# Fitting a minibinder to a MarR-type helical surface

A proline sat exposed on a helix of the target, offering both a nonpolar ring to lean against and a backbone oxygen that could accept a hydrogen bond. Around it lay a second proline, two phenylalanines and a valine, bordered by charged side chains. The target was an HTH marR-type domain-containing protein from the Terrabacteria group, and the design was a 77-residue minibinder. All structures and effects on binding described here were computed, so they are plausible guesses and not measurements.

Target sequence: MSNKSELSVNDTSPQDAPESSMSLEDMLLLDNQLCFPLYATAKEVVRRYTPFLAPFDLTYTQYIAMMVLWETKTVGVSELGERLMLDSGTLTPLLRKLEDKKYLVREKSKVDGRRLVVSLTQEGASLKHKMTVVPQEMGSCVHLSPAEISELKRLLKKVTDNILKSADSRE

Starting binder sequence: SSPEERFERILEKMPDKDFPKFIRKNFKKLSESEKEEFARRLEESAKRRENGEISDEQMFTEAVRALISFAERRMAQ

Predicted structure:
């Protein structure tokens, strides 16, 4: 017996599959994919931010890091990376660029000197007020109702959580 | 007068010092035609501010939107 016993194997498959071989070929069509629209939309969203962020000389990843700092003022580097879903190889150079711009400082934690924290500077804090136009411009581009936004956020969170749970599971 | 001179006359009337510094930094990056257009748009916003039609914050937002529009054009094919 294979060690991959699957009670839900047929229930997680595409719901339209009465014709197995034709359905399998259709499953390889790009227009039938869920994951490609997610990928394409995410790329276009980030690309759309570029002109909005250009006056502020920030990349999208720098911008979302600043958003966390505007909320928390201070945050552990590990906690920041977890919240943004960024690894240290990406996060360290990003934080260095923001520190070079004088928007934040990195320092050892006063509670645990082996950990680094990131603290918002006064210049970084004042940037928040200058950037209120950015979410206004992006909101105009998206054109979703409040109900559609809520449902999309719920579904995105569900997909992300399921993928991360699956990757952590050994079966 | 030059776009630079018109631009500076407008900024000297703004009450906040941070916003003029930010706008000057961006103005230096503009092409000659963009500088002329930006000066005109700022002059229009400044008149509406003086007439009480928009706030200082709204005038700043309009300036940033102008800078965004220039960035959009440079990125379009």
């Amino acid at each position: 017996m294979s060690n991959k016993s699957e009670l839900s194997v047929n229930d997680t498959s595409p719901q339209d599959a009465p014709e197995s071989s034709m359905s399998l070929e259709d499953m390889l069509l790009l227009d039938n994919q869920l994951c490609f629209p997610l990928y394409a939309t995410a790329k276009e969203v980030v690309r759309r931010y570029t002109p909005f962020l250009a006056p502020f000389d920030l990349t999208y990843t720098q911008y979302i890091a600043m958003m966390v700092l505007w909320e928390t003022k201070t945050v552990g580097v590990s906690e920041l990376g977890e919240r943004l879903m960024l690894d240290s190889g990406t996060l360290t150079p990003l934080l260095r660029k923001l520190e070079d711009k004088k928007y934040l400082v990195r320092e050892k934690s006063k509670v645990d000197g082996r950990r680094l924290v990131v603290s918002l500077t006064q210049e970084g804090a004042s940037l928040k007020h200058k950037m209120t136009v950015v979410p206004q411009e992006m909101g105009s581009c998206v054109h979703l109702s409040p109900a559609e936004i809520s449902e999309l956020k719920r579904l995105l969170k569900k997909v992300t959580d399921n993928i991360l749970k699956s990757a952590d599971s050994r079966e | 007068s030059s776009p630079e001179e018109r631009f500076e006359r407008i900024l000297e009337k703004m009450p906040d010092k941070d916003f003029p510094k930010f706008i000057r930094k961006n103005f230096k990056k503009l092409s000659e035609s963009e500088k002329e257009e930006f000066a005109r748009r700022l002059e229009e916003s400044a008149k509406r501010r003086e007439n009480g039609e928009i706030s200082d914050e709204q005038m700043f937002t309009e300036a940033v939107r102008a800078l965004i529009s220039f960035a959009e054009r440079r990125m379009a094919q």

The binder's helix 4 supplied most of the starting interface, running from the target's Lys130 and Val133 across to its Pro55 and Pro51. From helix 2, the binder's Phe22 and Asn26 also met the target's Pro55. Each trial edited the best binder so far, called the baseline.

## 1. Alanine 71 to glutamine

Changing alanine 71 to glutamine loosened the binder's predicted hold on the target. On helix 4, the alanine had rested against the target's Pro51. Glutamine kept that contact and also reached Ala54, but a long polar side chain may have been awkward where a methyl group sufficed. The edit was dropped.

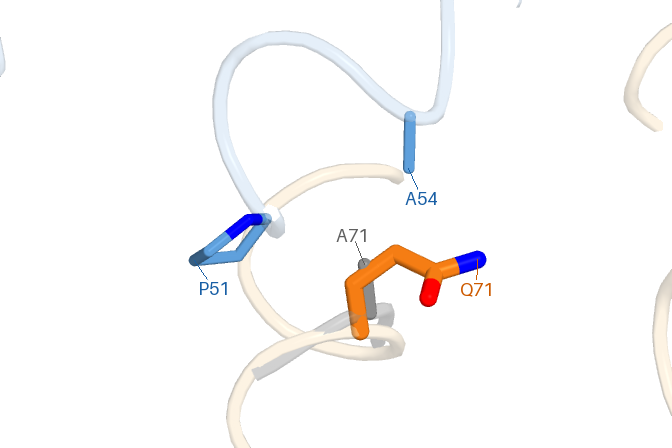
Alanine 71 to glutamine, with the old side chain in gray, the new one in orange and the target's Pro51 and Ala54 in blue. The close-ups each come from a single predicted structure, whose polar contacts are dashed; the text goes by what most predictions agree on, which may be fewer bonds.

## 2. Aspartate 18 to glutamine and methionine 75 to glutamine

The variant with aspartate 18 to glutamine and methionine 75 to glutamine was predicted to bind about as well as the baseline. On helix 2, Gln18 turned a glancing contact with the target's Lys130 into a hydrogen bond. On helix 4, Gln75 stayed against the target's Pro51 but left Thr50 for Arg47, hydrogen bonding to its backbone. The new bonds brought no net benefit, and neither edit was kept.

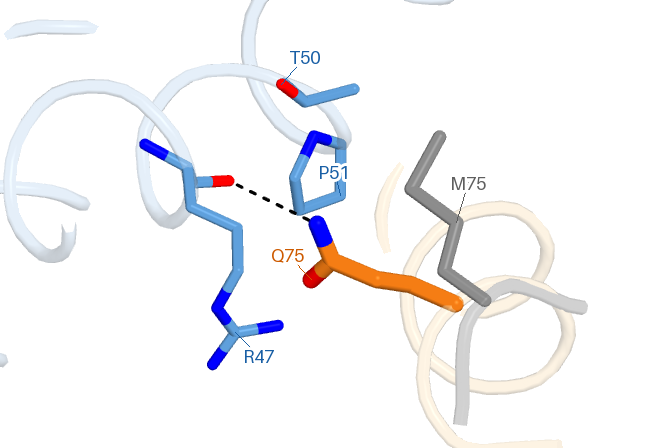
Methionine 75 to glutamine, with the target's Arg47, Thr50 and Pro51.

## 3. Glutamate 72 to lysine

When modelled, glutamate 72 to lysine appeared to leave binding unaffected. This helix 4 residue traded a salt bridge with the target's Arg48 for one with its Glu137, keeping Pro51 and adding Phe52. With target charges of both signs in reach, either side chain could apparently find a partner. Glutamate stayed.

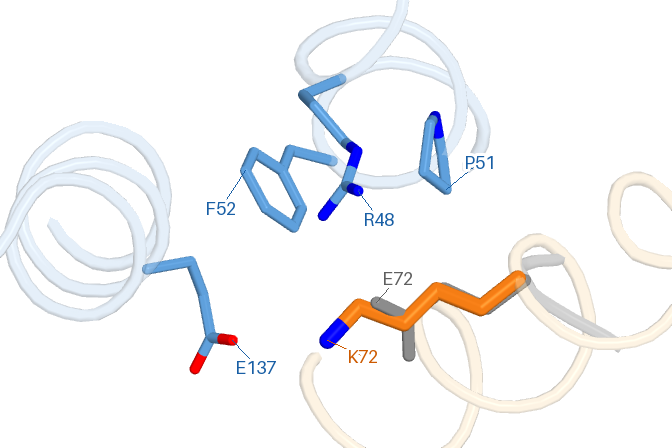
Glutamate 72 to lysine, among the target's Arg48, Pro51, Phe52 and Glu137.

## 4. Aspartate 18 to glutamate

For aspartate 18 to glutamate, the prediction was essentially no change in affinity. The longer acid formed a salt bridge with the target's Lys130, which aspartate had only grazed. Surface ion pairs often gain little over contact with water, which may have been the case here. The baseline stood.

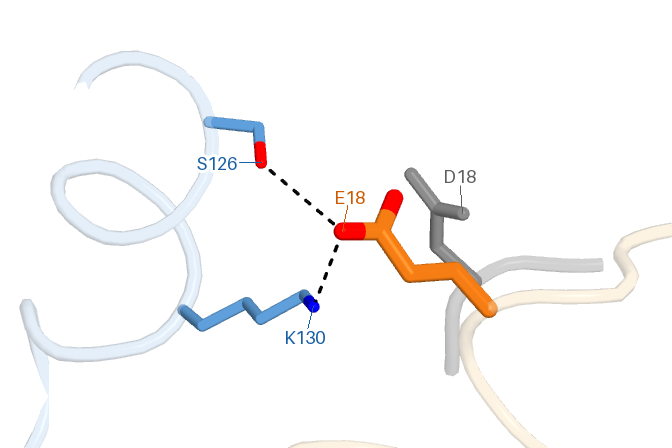
Aspartate 18 to glutamate, near the target's Ser126 and Lys130.

## 5. Threonine 61 to asparagine

With threonine 61 to asparagine, the binder was predicted to hold the target more firmly. Both side chains lay against the target's Val133 from helix 4, so the contacts did not explain why exchanging one small polar residue for another helped. Asn61 entered the baseline.

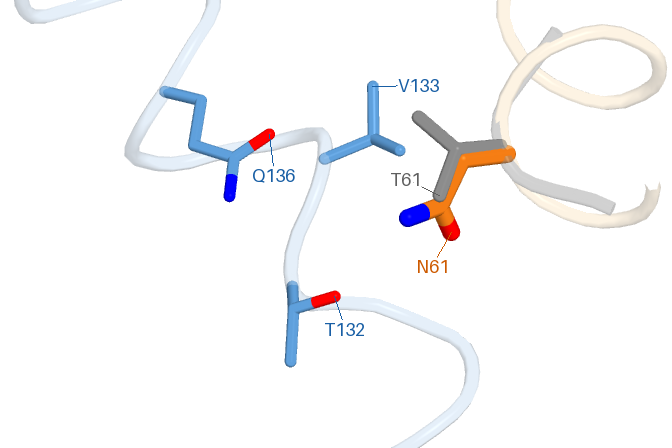
Threonine 61 to asparagine, with the target's Thr132, Val133 and Gln136.

## 6. Asparagine 26 to serine

Editing asparagine 26 to serine produced a much weaker predicted binder. From helix 2, asparagine had both hydrogen bonded to the backbone of the target's Pro55 and nestled against that residue. The shorter serine kept only the bond, suggesting that the close fit mattered too. Asparagine was retained.

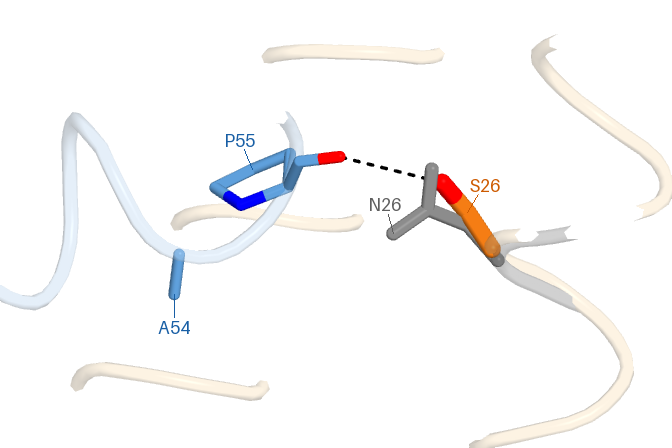
Asparagine 26 to serine, beside the target's Ala54 and Pro55.

## 7. Arginine 65 to valine and glutamate 72 to glycine

Together, arginine 65 to valine and glutamate 72 to glycine made the computed hold far looser. Arg65, on helix 4, had lain against the target's Val133, hydrogen bonded to Gln136 and formed a salt bridge with Glu137. Valine scarcely reached that patch. Gly72 lost the bridge to the target's Arg48, only brushed Pro51 and may also have destabilized the helix. The blame could not be divided, and both edits were discarded.

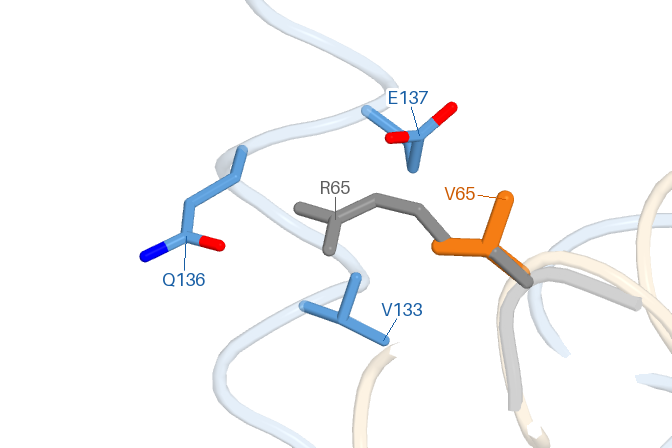
Arginine 65 to valine, facing the target's Val133, Gln136 and Glu137.

## 8. Glutamate 12 to alanine

Set against the baseline, the glutamate 12 to alanine variant was expected to bind about the same. This helix 1 position had no lasting contact with the target in either form, consistent with its charge being dispensable. The edit was not adopted in this trial.

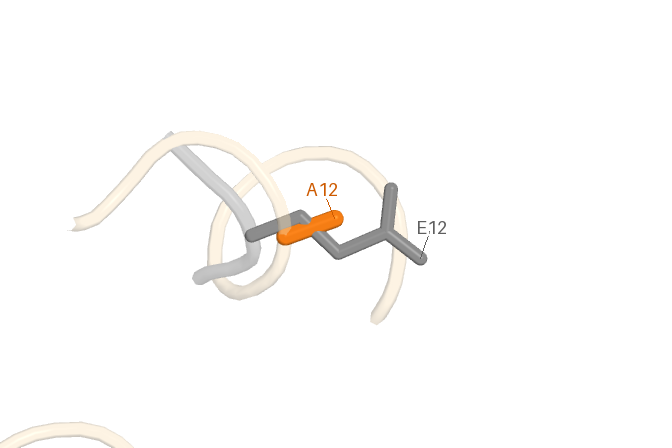
Glutamate 12 to alanine, with no target residue close enough to draw.

## 9. Phenylalanine 7 to leucine and glutamate 72 to lysine

Modelling phenylalanine 7 to leucine with glutamate 72 to lysine suggested little effect on binding. Position 7, on helix 1, remained out of the interface. Lys72 again touched the target's Pro51 and Phe52, this time with no salt bridge to replace the one to Arg48, hinting that the bridge was not essential. Elsewhere, the binder's Asp18 settled against the target's Lys130. Neither edit was carried forward.

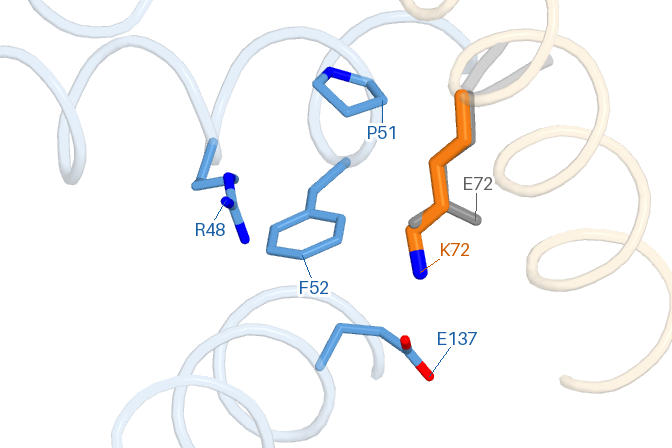
Glutamate 72 to lysine, with the target's Arg48, Pro51, Phe52 and Glu137.

## 10. Isoleucine 23 to leucine

The predicted outcome of isoleucine 23 to leucine was a gain of affinity. Neither residue steadily touched the target, but other contacts shifted. The binder's Asp18 formed a salt bridge with the target's Lys130, the binder's Phe22 reached the same lysine, and its Arg65 pressed against the target's Glu137. Leucine branches farther from the backbone and suits helices better, so it may have helped helix 2 settle into place. Leu23 joined Asn61 in the baseline.

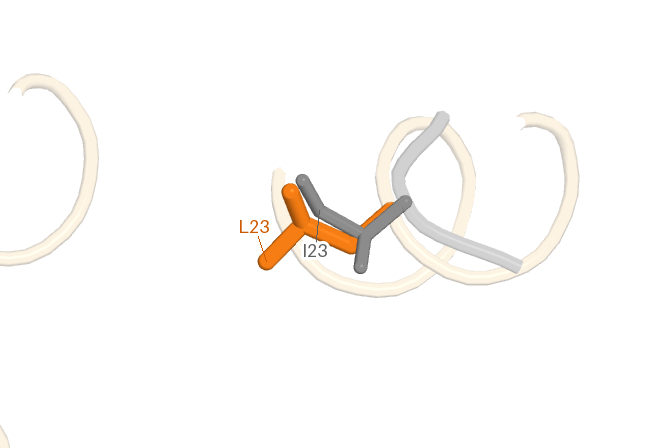
Isoleucine 23 to leucine, with no target residue near enough to show.

## 11. Aspartate 18 to serine and phenylalanine 60 to leucine

With aspartate 18 to serine and phenylalanine 60 to leucine, the modelled binder held on less firmly. Both positions had engaged the target's Lys130. Serine replaced the salt bridge with a hydrogen bond, while leucine, on helix 4, lost steady contact altogether. The binder's Asp16 gained a hydrogen bond to the target's His129, and its Arg65 lost some contact with the target's Glu137. Poorer enclosure of the lysine was a plausible cause, though neither edit was isolated. Both were dropped.

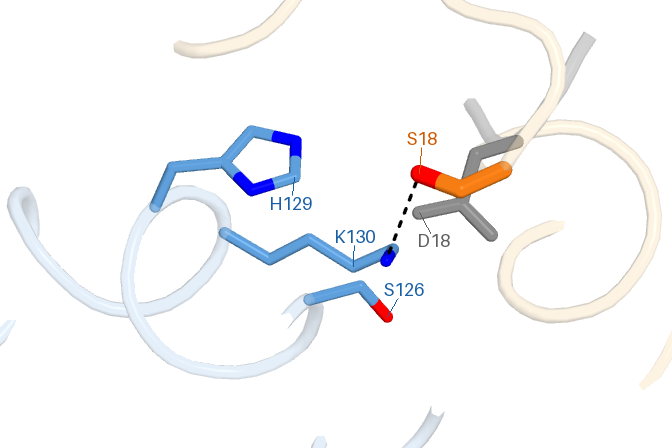
Aspartate 18 to serine, near the target's Ser126, His129 and Lys130.

## 12. Phenylalanine 22 to tyrosine

After phenylalanine 22 to tyrosine, the design ended up a weaker binder in the prediction. The helix 2 ring still met the target's Phe56 and Lys130, and it gained contact with Leu127 and a hydrogen bond to Tyr103, but it left Pro55. Accommodating the hydroxyl may have pulled the ring from a better seat. The binder's Ile68 also picked up the target's Pro51, while its Arg65 eased away from the target's Glu137. Phenylalanine stayed.

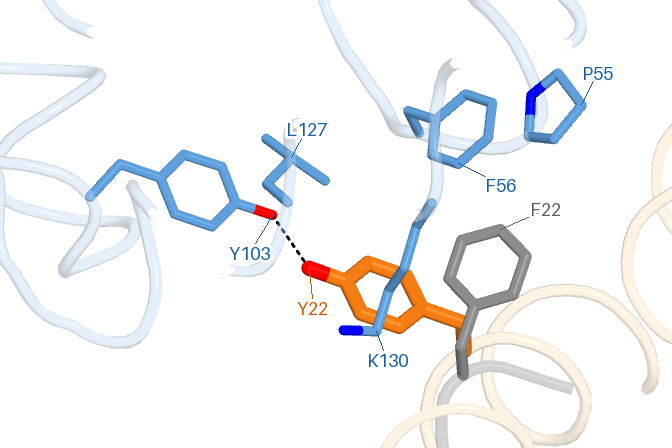
Phenylalanine 22 to tyrosine, among the target's Pro55, Phe56, Tyr103, Leu127 and Lys130.

## 13. Arginine 65 to glutamate

Changing arginine 65 to glutamate greatly loosened the predicted hold. Arginine's interactions with the target's Val133, Gln136 and Glu137 disappeared, and a negative charge now sat near that same Glu137. Lost contacts and repulsion probably both contributed. Unlike trial 7, this tested position 65 alone, and the edit was rejected.

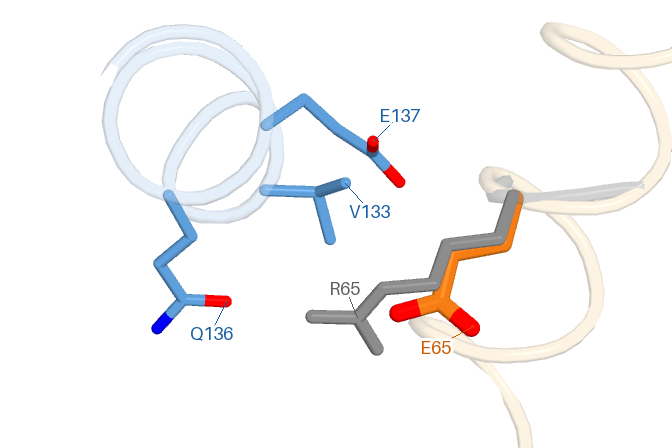
Arginine 65 to glutamate, facing the target's Val133, Gln136 and Glu137.

## 14. Leucine 67 to isoleucine

The leucine 67 to isoleucine variant was computed to bind far more weakly than the baseline. Both isomers touched the target's Pro55 from helix 4, so the contacts offered no explanation. Isoleucine's branch next to the backbone may have strained the helix or spoiled the local fit. Leucine was retained.

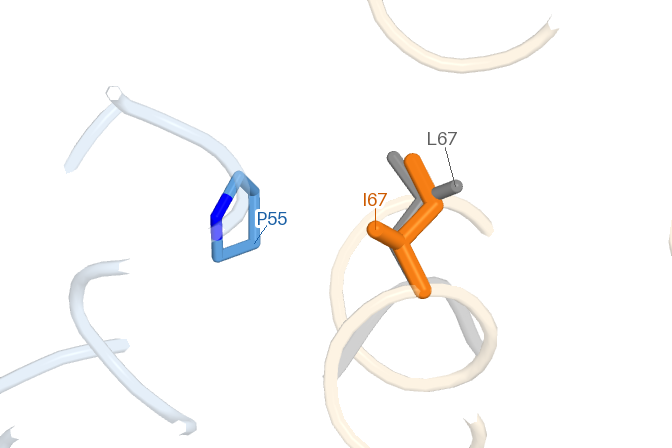
Leucine 67 to isoleucine, beside the target's Pro55.

## 15. Proline 15 to lysine and phenylalanine 19 to tyrosine

In the model, proline 15 to lysine with phenylalanine 19 to tyrosine appeared to leave binding much as it was. Position 15 lay in a loop and made no consistent target contact either way. On helix 2, both rings at position 19 leaned on the target's Lys130, and the added hydroxyl found no target partner. The baseline was unchanged.

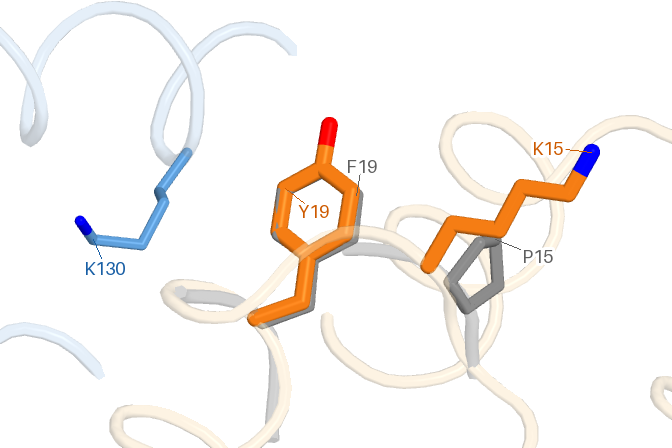
Phenylalanine 19 to tyrosine and proline 15 to lysine, with the target's Lys130.

## 16. Glutamate 72 to phenylalanine

For glutamate 72 to phenylalanine, the prediction was a loss of affinity. The ring touched the target's Arg48, Pro51 and Phe52 but could form no salt bridge. Since lysine had been tolerated without one in trial 9, the likelier problem was a rigid, nonpolar ring at a charged edge of the site. The edit was discarded.

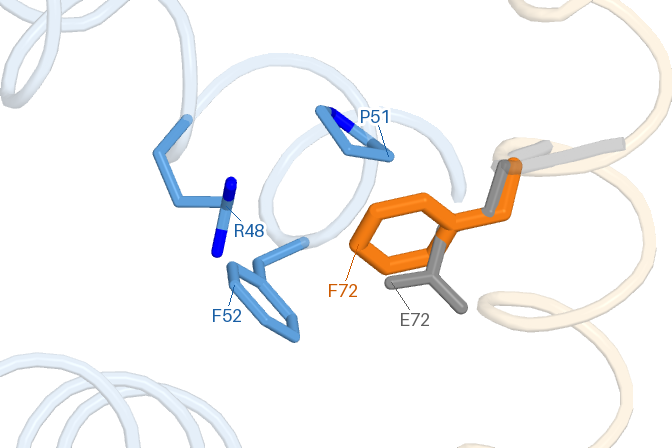
Glutamate 72 to phenylalanine, with the target's Arg48, Pro51 and Phe52.

## 17. Glutamate 12 to alanine and proline 20 to alanine

With glutamate 12 to alanine and proline 20 to alanine, the binder was expected to grip the target more firmly. Neither position had a stable target contact before or after, so the effect seemed indirect. Ala12 alone had been neutral on an earlier baseline, which pointed toward Ala20 or the combination. Removing proline's backbone constraint may have let helix 2 adjust. Both edits were kept.

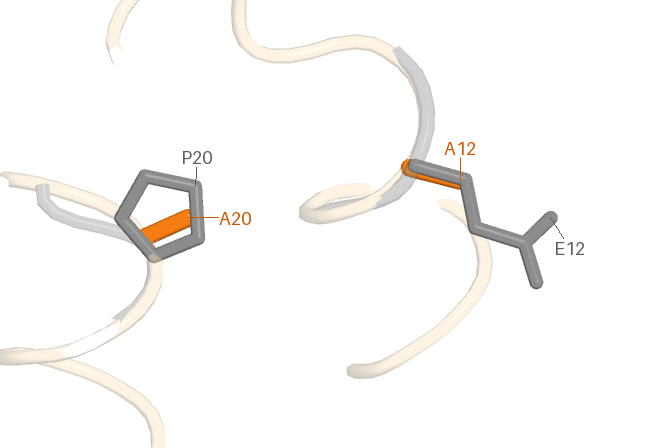
Glutamate 12 to alanine and proline 20 to alanine, with no target residue close enough to draw.

## 18. Phenylalanine 19 to tyrosine and asparagine 26 to aspartate

Combining phenylalanine 19 to tyrosine with asparagine 26 to aspartate gave a far weaker predicted binder. Tyr19 only skimmed the target's Lys130. Asp26 still rested on the target's Pro55 but lost the backbone hydrogen bond, which a charged carboxylate cannot donate. Tyr19 had been tolerated in trial 15, making Asp26 the likelier cause, although it was never tested alone. Neither edit was kept.

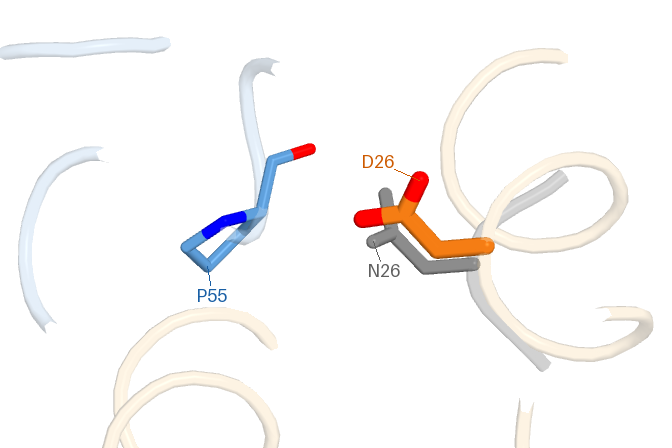
Asparagine 26 to aspartate, beside the target's Pro55.

## The final design and what the target wants

The best design came from trial 17 and was predicted to bind far better than the start, with a confidently modelled interface. It carried threonine 61 to asparagine, isoleucine 23 to leucine, glutamate 12 to alanine and proline 20 to alanine.

Final binder sequence: SSPEERFERILAKMPDKDFAKFLRKNFKKLSESEKEEFARRLEESAKRRENGEISDEQMFNEAVRALISFAERRMAQ

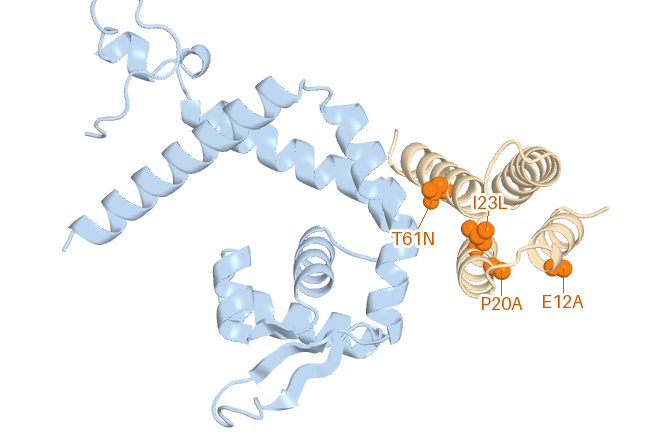
The whole final complex, with the target in pale blue, the binder in pale orange and the side chains that differ from the start as orange spheres.

None of the edited residues steadily touched the target in the final complex. The predictions thus favored preserving the main contacts while adjusting the residues around them.

At the target's Pro55, they favored a precise fit from the binder: phenylalanine at 22, leucine at 67, and at 26 an asparagine able both to make close contact and to donate a hydrogen bond. The binder's nonpolar Val64, Ile68 and Met75 covered the neighboring surface, and a small alanine at 71 suited the target's Pro51.

Toward the edges, the predictions favored the binder's long, positive Arg65 against the target's Val133, Gln136 and Glu137. They also favored surrounding the target's Lys130 with the binder's acidic residue 18 and aromatic rings at 19, 22 and 60. Binder position 72 accepted a flexible side chain of either charge.

The predictions argued against serine or, probably, aspartate at binder position 26, an acid or, probably, a short side chain at 65, isoleucine at 67, tyrosine at 22, glutamine at 71 and phenylalanine at 72. On this surface, an extra contact or hydrogen bond was not enough by itself to predict tighter binding.